The starting design was a 124-residue nanobody, modelled with its CDR2 and CDR3 loops against an Rrf2 family transcriptional regulator from Hyphomicrobiales. Every structure and outcome described here was computed, and none was confirmed by experiment.

Target: MKRDSRLSIVLHGLLHMQAQGKPMTSAELALCMDTNPVVVRRTMAGLRENGLVSSEKGHGGGWTIARPLAGISLLDIHESLGEPDVVGFSNKDESPGCLIERAVNRELDAAMDEMRAVFTARMRAITLADIWDSVREPFNAHHNYRKDHPDDA

Starting nanobody: QVQLQESGGGLVQTGGSLRLSCKASGRTSDVREMAWSRQAPGKQREFVASIRFLSGRTYYSGSVKGRFTVSRDNAKETVYLQMNDLKPEDSAVYYCAAREDLWPDFSLSTFDYWGRGTQVTVSS

This is the structural model for those sequences.
Amino acid sequence: MKRDSRLSIVLHGLLHMQAQGKPMTSAELALCMDTNPVVVRRTMAGLRENGLVSSEKGHGGGWTIARPLAGISLLDIHESLGEPDVVGFSNKDESPGCLIERAVNRELDAAMDEMRAVFTARMRAITLADIWDSVREPFNAHHNYRKDHPDDA
Amino acid sequence: QVQLQESGGGLVQTGGSLRLSCKASGRTSDVREMAWSRQAPGKQREFVASIRFLSGRTYYSGSVKGRFTVSRDNAKETVYLQMNDLKPEDSAVYYCAAREDLWPDFSLSTFDYWGRGTQVTVSS
Repeated sequence: MKRDSRLSIVLHGLLHMQAQGKPMTSAELALCMDTNPVVVRRTMAGLRENGLVSSEKGHGGGWTIARPLAGISLLDIHESLGEPDVVGFSNKDESPGCLIERAVNRELDAAMDEMRAVFTARMRAITLADIWDSVREPFNAHHNYRKDHPDDA
Repeated sequence: QVQLQESGGGLVQTGGSLRLSCKASGRTSDVREMAWSRQAPGKQREFVASIRFLSGRTYYSGSVKGRFTVSRDNAKETVYLQMNDLKPEDSAVYYCAAREDLWPDFSLSTFDYWGRGTQVTVSS
């Protein structure tokens, strides 16, 4: 998995929304997510559809987190992004004419199901609150965000 | 953990060009963005330009856009500021800065590491 995967980039944006404590515009999020406002709006619309963020229009509006951080799991975010399966398995690989391939594919499918179950369980157990708590103190010690710069709000 | 060293400053005529360099050393693997700022005598330090390490996106203040170009050496850890069509108001001490995180703006307070600066003087 790449360091800057879509899940990681979105988590970065959400944590800045938490730290800022007020609505963030798509342009502001684009800067901290290293992308453009169109991509931000599309991404945030998926999160909004699943009740993870909300938006306010007009002057002073923007994106906000819609639930307490403890009520948002990594799985919630992952599913809201429409991410492909952790381990890709082509639906086009079925071959009806080979007994050995069918037997192998059945074993591979079982292994994939086990891996998906472990991944899902781990992601459901981790919340945004857990991630925020793990980075808040090191983040403030190594970055000067929010503690020393109220004008950044 | 990160040391920044600017070089390439000097005296240049109006309309001339100059190329600044900033070499980063130390624990540079976590650096996500490097930037240039400047401070003219009697003025506040101001953002000039920046480059994002992973995406390569560049950003410029309005006063330098179209004249200055920030770039990064593929050999790593060195960022350049190419300054063209220099004007007397570009005279300043130019500082290199780095940050380990991306922020929703370019507020100078969000930069974690700073160099000692290099003087650029543009004569009439």

Residues are numbered sequentially along each chain, without an antibody scheme. In CDR2, Arg52 and Arg57 formed salt bridges with Asp34 in a target loop, while Tyr59 rested on the target's Leu31. In CDR3, Leu102, Trp103 and Pro104 lay against a largely helical surface that included the target's His12, His16 and Phe139. Each mutant was made from, and compared with, the best design so far, called the parent.

The first mutant, Ser29Gly/Leu54Phe/Thr110Asn, was predicted to underperform the parent. Ser29 in CDR1 lost a faint contact with target Arg3, position 54 in CDR2 went from grazing target Asp4 to grazing Asp34, and position 110 in CDR3 had no steady partner either way. Such marginal changes did not explain the decline.

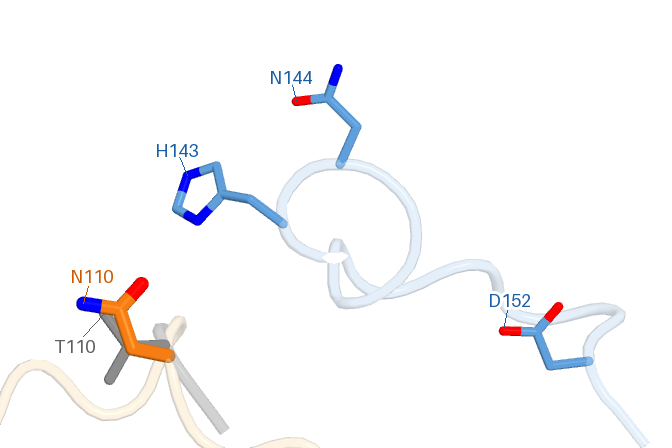
Thr110Asn near target His143, Asn144 and Asp152, with the old side chain gray, the new one orange and target residues blue. The close-ups each come from a single predicted structure, whose polar contacts are dashed; some don't hold up in repeat predictions, and the text doesn't count them.

Arg52Gly/Leu102Ile/Phe111Ala was predicted to reduce affinity sharply, and the mutant could not be placed reliably. Arg52 had bonded to target Asp34 and the backbone of Leu31, which glycine has no side chain to do. Leu102 had packed against target Cys32 and Asp34 while its backbone hydrogen-bonded to His12 and His16. Phe111 had no steady contact. Any of the three mutations could have contributed.

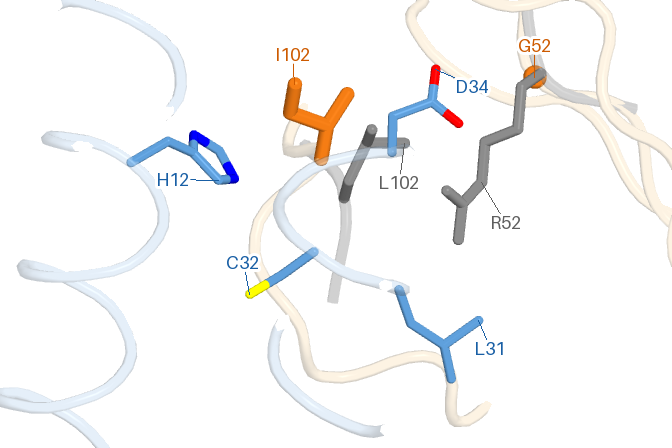
Leu102Ile and Arg52Gly laid onto the parent's pose, with target His12, Leu31, Cys32 and Asp34.

In the model, Asp101Tyr/Ser109Pro/Phe111Leu seemed to bind far less strongly than the parent, with no dependable pose. Of these CDR3 residues, only Asp101 had made a definite contact, a hydrogen bond to target His12. A bulky ring there or a backbone-restricting proline at 109 might have distorted the loop, but neither was tested alone.

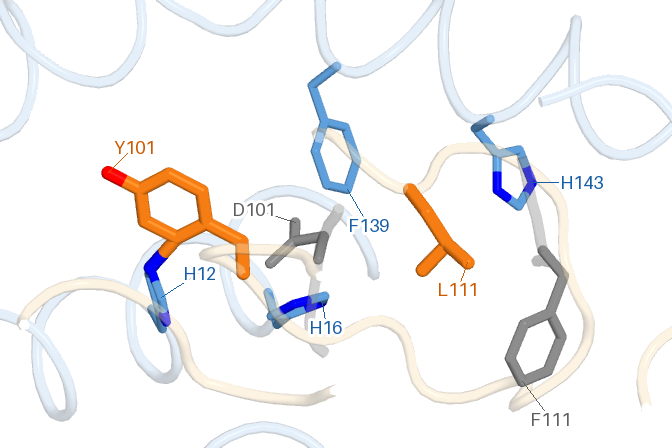
Asp101Tyr and Phe111Leu with target His12, His16, Phe139 and His143.

Introducing Arg57Gly/Asp105Trp/Asp112Val greatly lowered the computed affinity and left the binding position uncertain. Glycine removed Arg57's salt bridge to target Asp34 and its packing on Thr35. The two CDR3 aspartates had only brushed the target, although replacing both with hydrophobic residues could also have changed the loop.

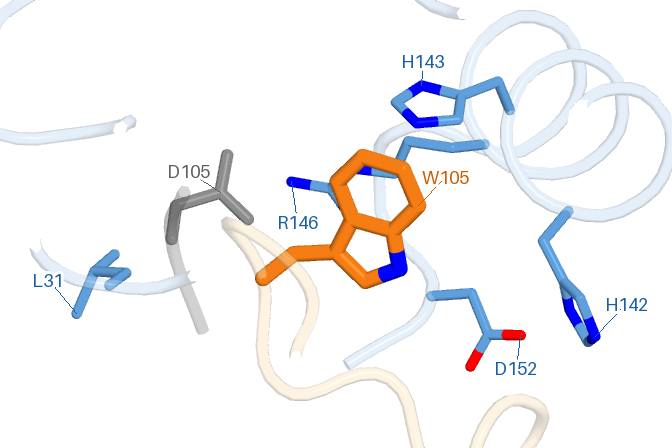
Asp105Trp with target Leu31, His142, His143 and Arg146.

For Thr110Gly, the predicted change in binding was a large decrease, and no convincing pose emerged. Thr110 had no steady target contact, so the interface offered no explanation. Possibly glycine made CDR3 too flexible to hold its shape.

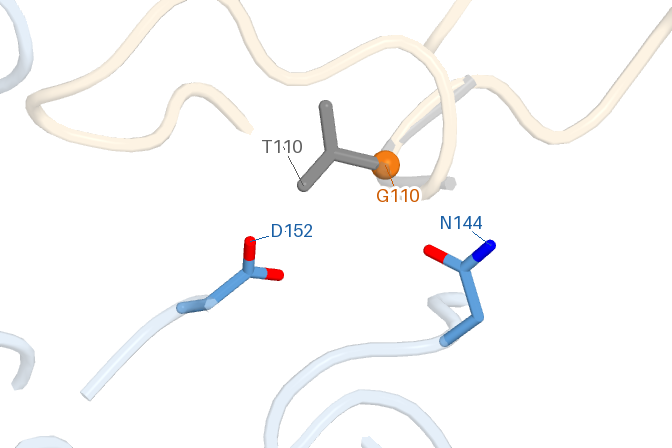
Thr110Gly laid onto the parent's pose, near target Asn144 and Asp152.

Arg52Phe/Arg57Tyr/Ser107Tyr was predicted to outperform the parent, and replaced it. The nanobody shifted, giving up both salt bridges to target Asp34. Phe52 now packed on target Leu31 and Asp34, and Tyr57 lay against Thr35 and Asn36, hydrogen-bonding to the latter. Asp34 gained hydrogen bonds from the binder's backbone at Leu54 and Ser55.

In CDR3, Ser107 had scarcely reached target Asp152, whereas Tyr107 spread across His142, Tyr145, Arg146, Asp152 and Ala153 and hydrogen-bonded to the backbone of Arg146 and His149. Broad aromatic surfaces seemed to suit both patches, although this mutant could not apportion the credit.

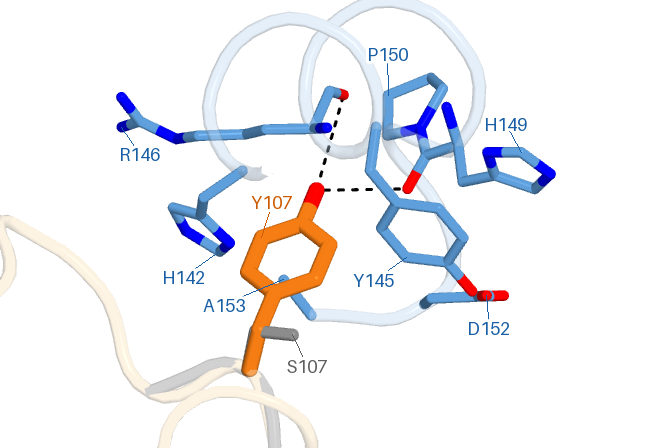
Ser107Tyr, with the old binder laid onto the new pose, beside target His142, Tyr145, Arg146 and His149.

Phe111Tyr was predicted to enhance affinity, and was carried forward. Neither ring contacted the target steadily. Nearby, the binder's Pro104 gained a backbone hydrogen bond to target Arg146 and lost its packing on Cys32, suggesting that the added hydroxyl acted indirectly by adjusting CDR3.

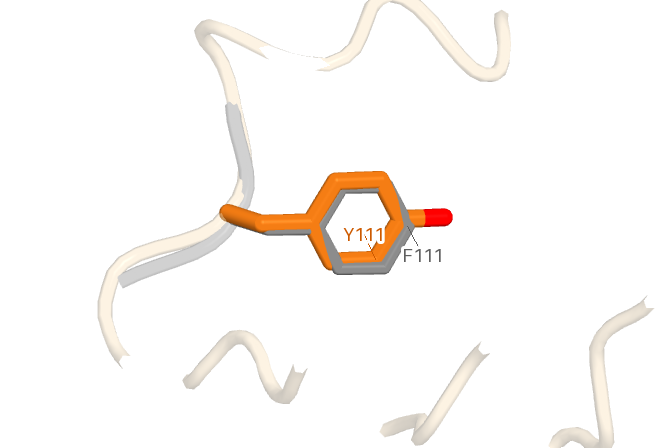
Phe111Tyr, with no target residue close enough to be drawn.

Phe53Glu appeared, by computation, to bind about as strongly as the parent, which was retained. Both side chains at this CDR2 position only skimmed target Asp34, which probably explains why an acid could stand in for a ring.

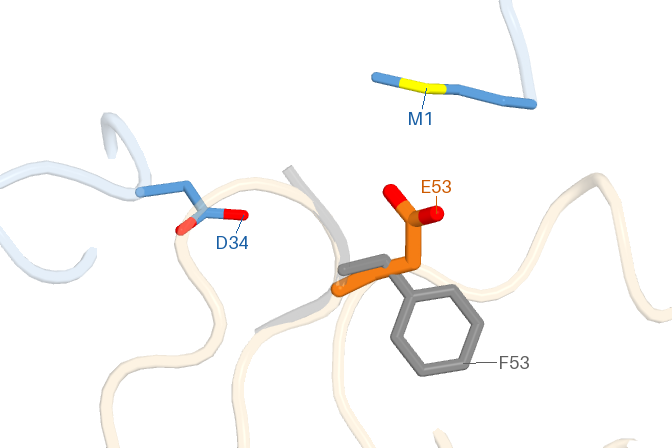
Phe53Glu near target Met1 and Asp34.

Introducing Asp30Glu kept the predicted affinity about level, and the parent stayed. Neither acid at this CDR1 position had a steady partner, and new packing between the binder's Asp105 and target His142 brought no evident benefit.

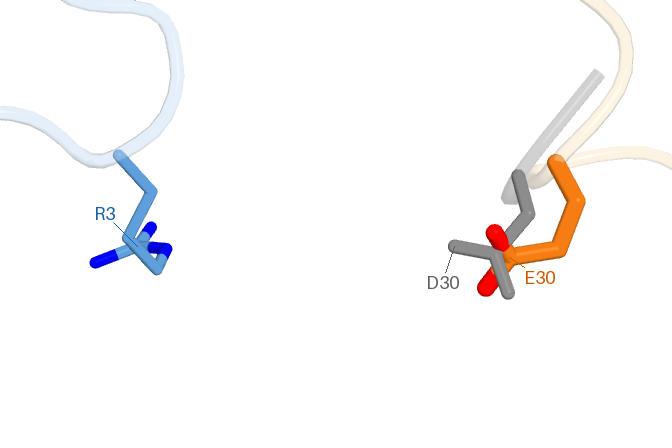
Asp30Glu near target Arg3.

For Phe106Leu, the model gave essentially no change in binding, and the mutation was not kept. The smaller side chain retained little of the ring's packing on target Leu31. However, the binder's Trp103 gained a backbone hydrogen bond with target Cys32, and Pro104 packed on that residue, perhaps compensating.

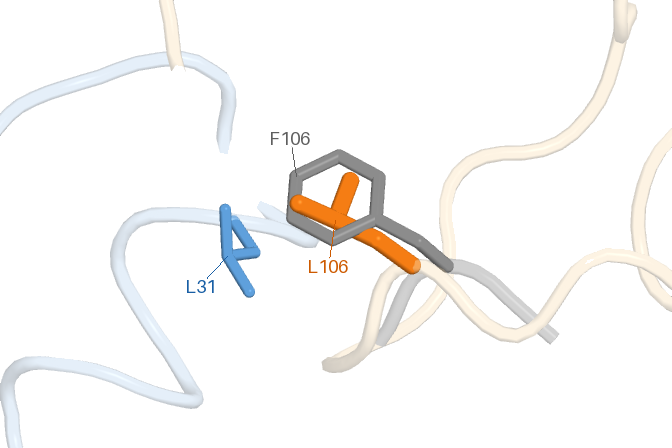
Phe106Leu beside target Leu31.

Asp105Gly was predicted to fall far short of the parent. By now Asp105 hydrogen-bonded to target His142 and formed a salt bridge with Arg146. Glycine lost both, and the binder's Pro104 also lost its hydrogen bond to Arg146. A residue that was peripheral in the starting pose had apparently become an anchor, though added loop flexibility may also have mattered.

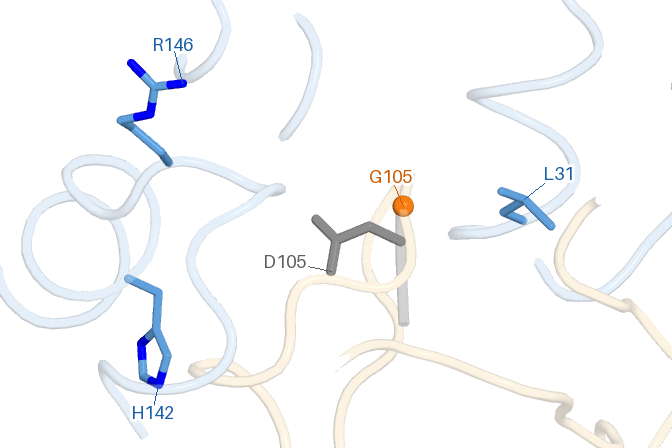
Asp105Gly with target Leu31, His142 and Arg146.

Tyr107Asp was predicted to reduce affinity severely. Aspartate formed a salt bridge with target Arg146 but gave up the tyrosine's broad packing and its hydrogen bonds to the target backbone. The binder's Pro104 also lost contacts with target His16, His143 and Arg146. One charge pair seemed a poor substitute for a ring spanning several residues.

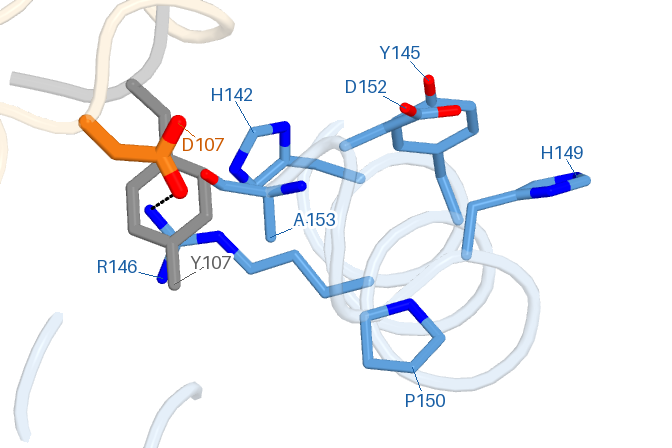
Tyr107Asp with target His142, Tyr145, Arg146 and His149.

Asp30Ser/Leu102Ile/Pro104Arg seemed to bind far more weakly in the model, which found no reliable placement. Asp30 had no steady contact, but Pro104 had nestled among target His16, Met24, Glu28, His143 and Arg146, where a long, charged arginine might fit poorly. Leu102Ile had now appeared in two mutants with large losses, though never alone.

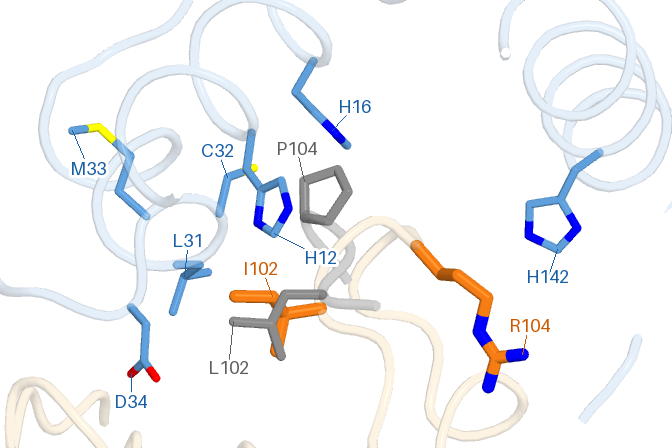
Leu102Ile and Pro104Arg with target His12, His16, Cys32 and Asp34.

Introducing Asp101Thr raised the predicted affinity, and this mutant became the parent. Asp101's original hydrogen bond to target His12 had already faded to a glancing contact, and threonine came no closer to a firm one. The contacts did not account for the gain, but shedding a charge with no firm target partner may have helped.

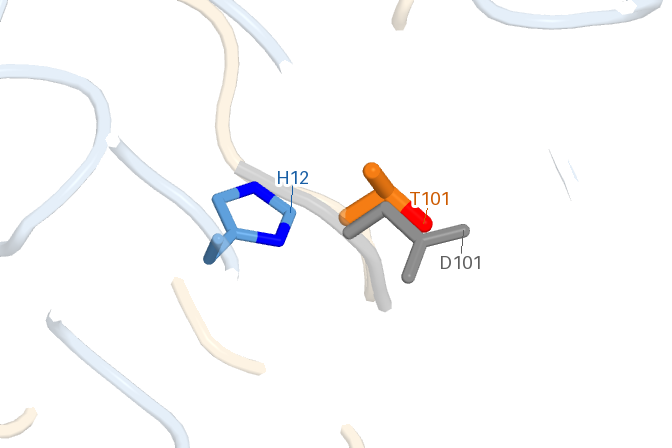
Asp101Thr beside target His12.

For Leu54Ile/Tyr59Asn/Asp105Glu, the computed result was a steep decrease in binding, without a trustworthy pose. All three original residues had engaged the target: Leu54 at Asp34, Tyr59 at Leu31, and Asp105 at His142 and Arg146. Asparagine removed a packing ring, and even the two conservative mutations altered branching or reach, so the cause remained unresolved.

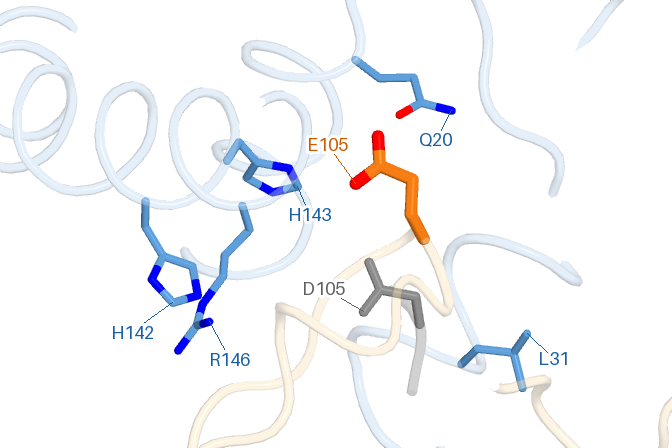
Asp105Glu with target Leu31, His142, His143 and Arg146.

The best design therefore carried Arg52Phe, Arg57Tyr, Asp101Thr, Ser107Tyr and Phe111Tyr. It was predicted to bind far better than the starting nanobody, through a confidently modelled interface.

Final nanobody: QVQLQESGGGLVQTGGSLRLSCKASGRTSDVREMAWSRQAPGKQREFVASIFFLSGYTYYSGSVKGRFTVSRDNAKETVYLQMNDLKPEDSAVYYCAARETLWPDFYLSTYDYWGRGTQVTVSS

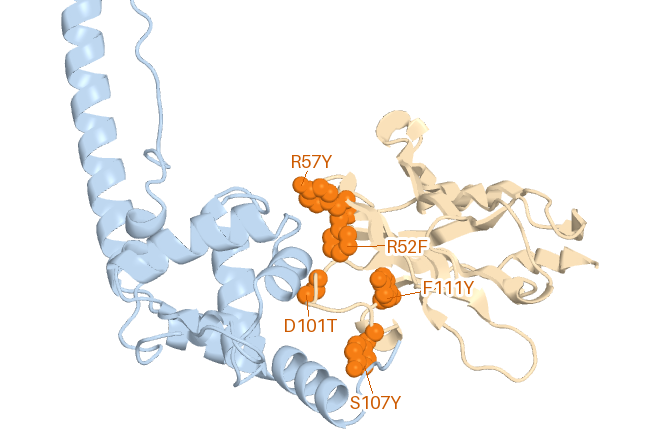
The final complex, with the target pale blue, the binder pale orange and the side chains that differ from the start as orange spheres.

Overall, the predictions favored a binder that gripped two target patches. Around target Leu31 to Asn36, they favored aromatic residues at binder positions 52 and 57, introduced together with Tyr107, supported by Tyr59 and by hydrogen bonds from Leu54 and Ser55 to Asp34. Around target His142 to His149, single mutations gave firmer evidence for an acid at 105 and a broad, hydrogen-bonding tyrosine at 107. Between the patches, Leu102, Trp103 and Pro104 remained packed against the target.

At the margins, the predictions preferred threonine at 101 and tyrosine at 111, and tolerated the mutations tried singly at 30, 53 and 106. They argued against glycine at 105 or 110, against trading the ring at 107 for a small acid and, less certainly, against disturbing Leu102 or Pro104.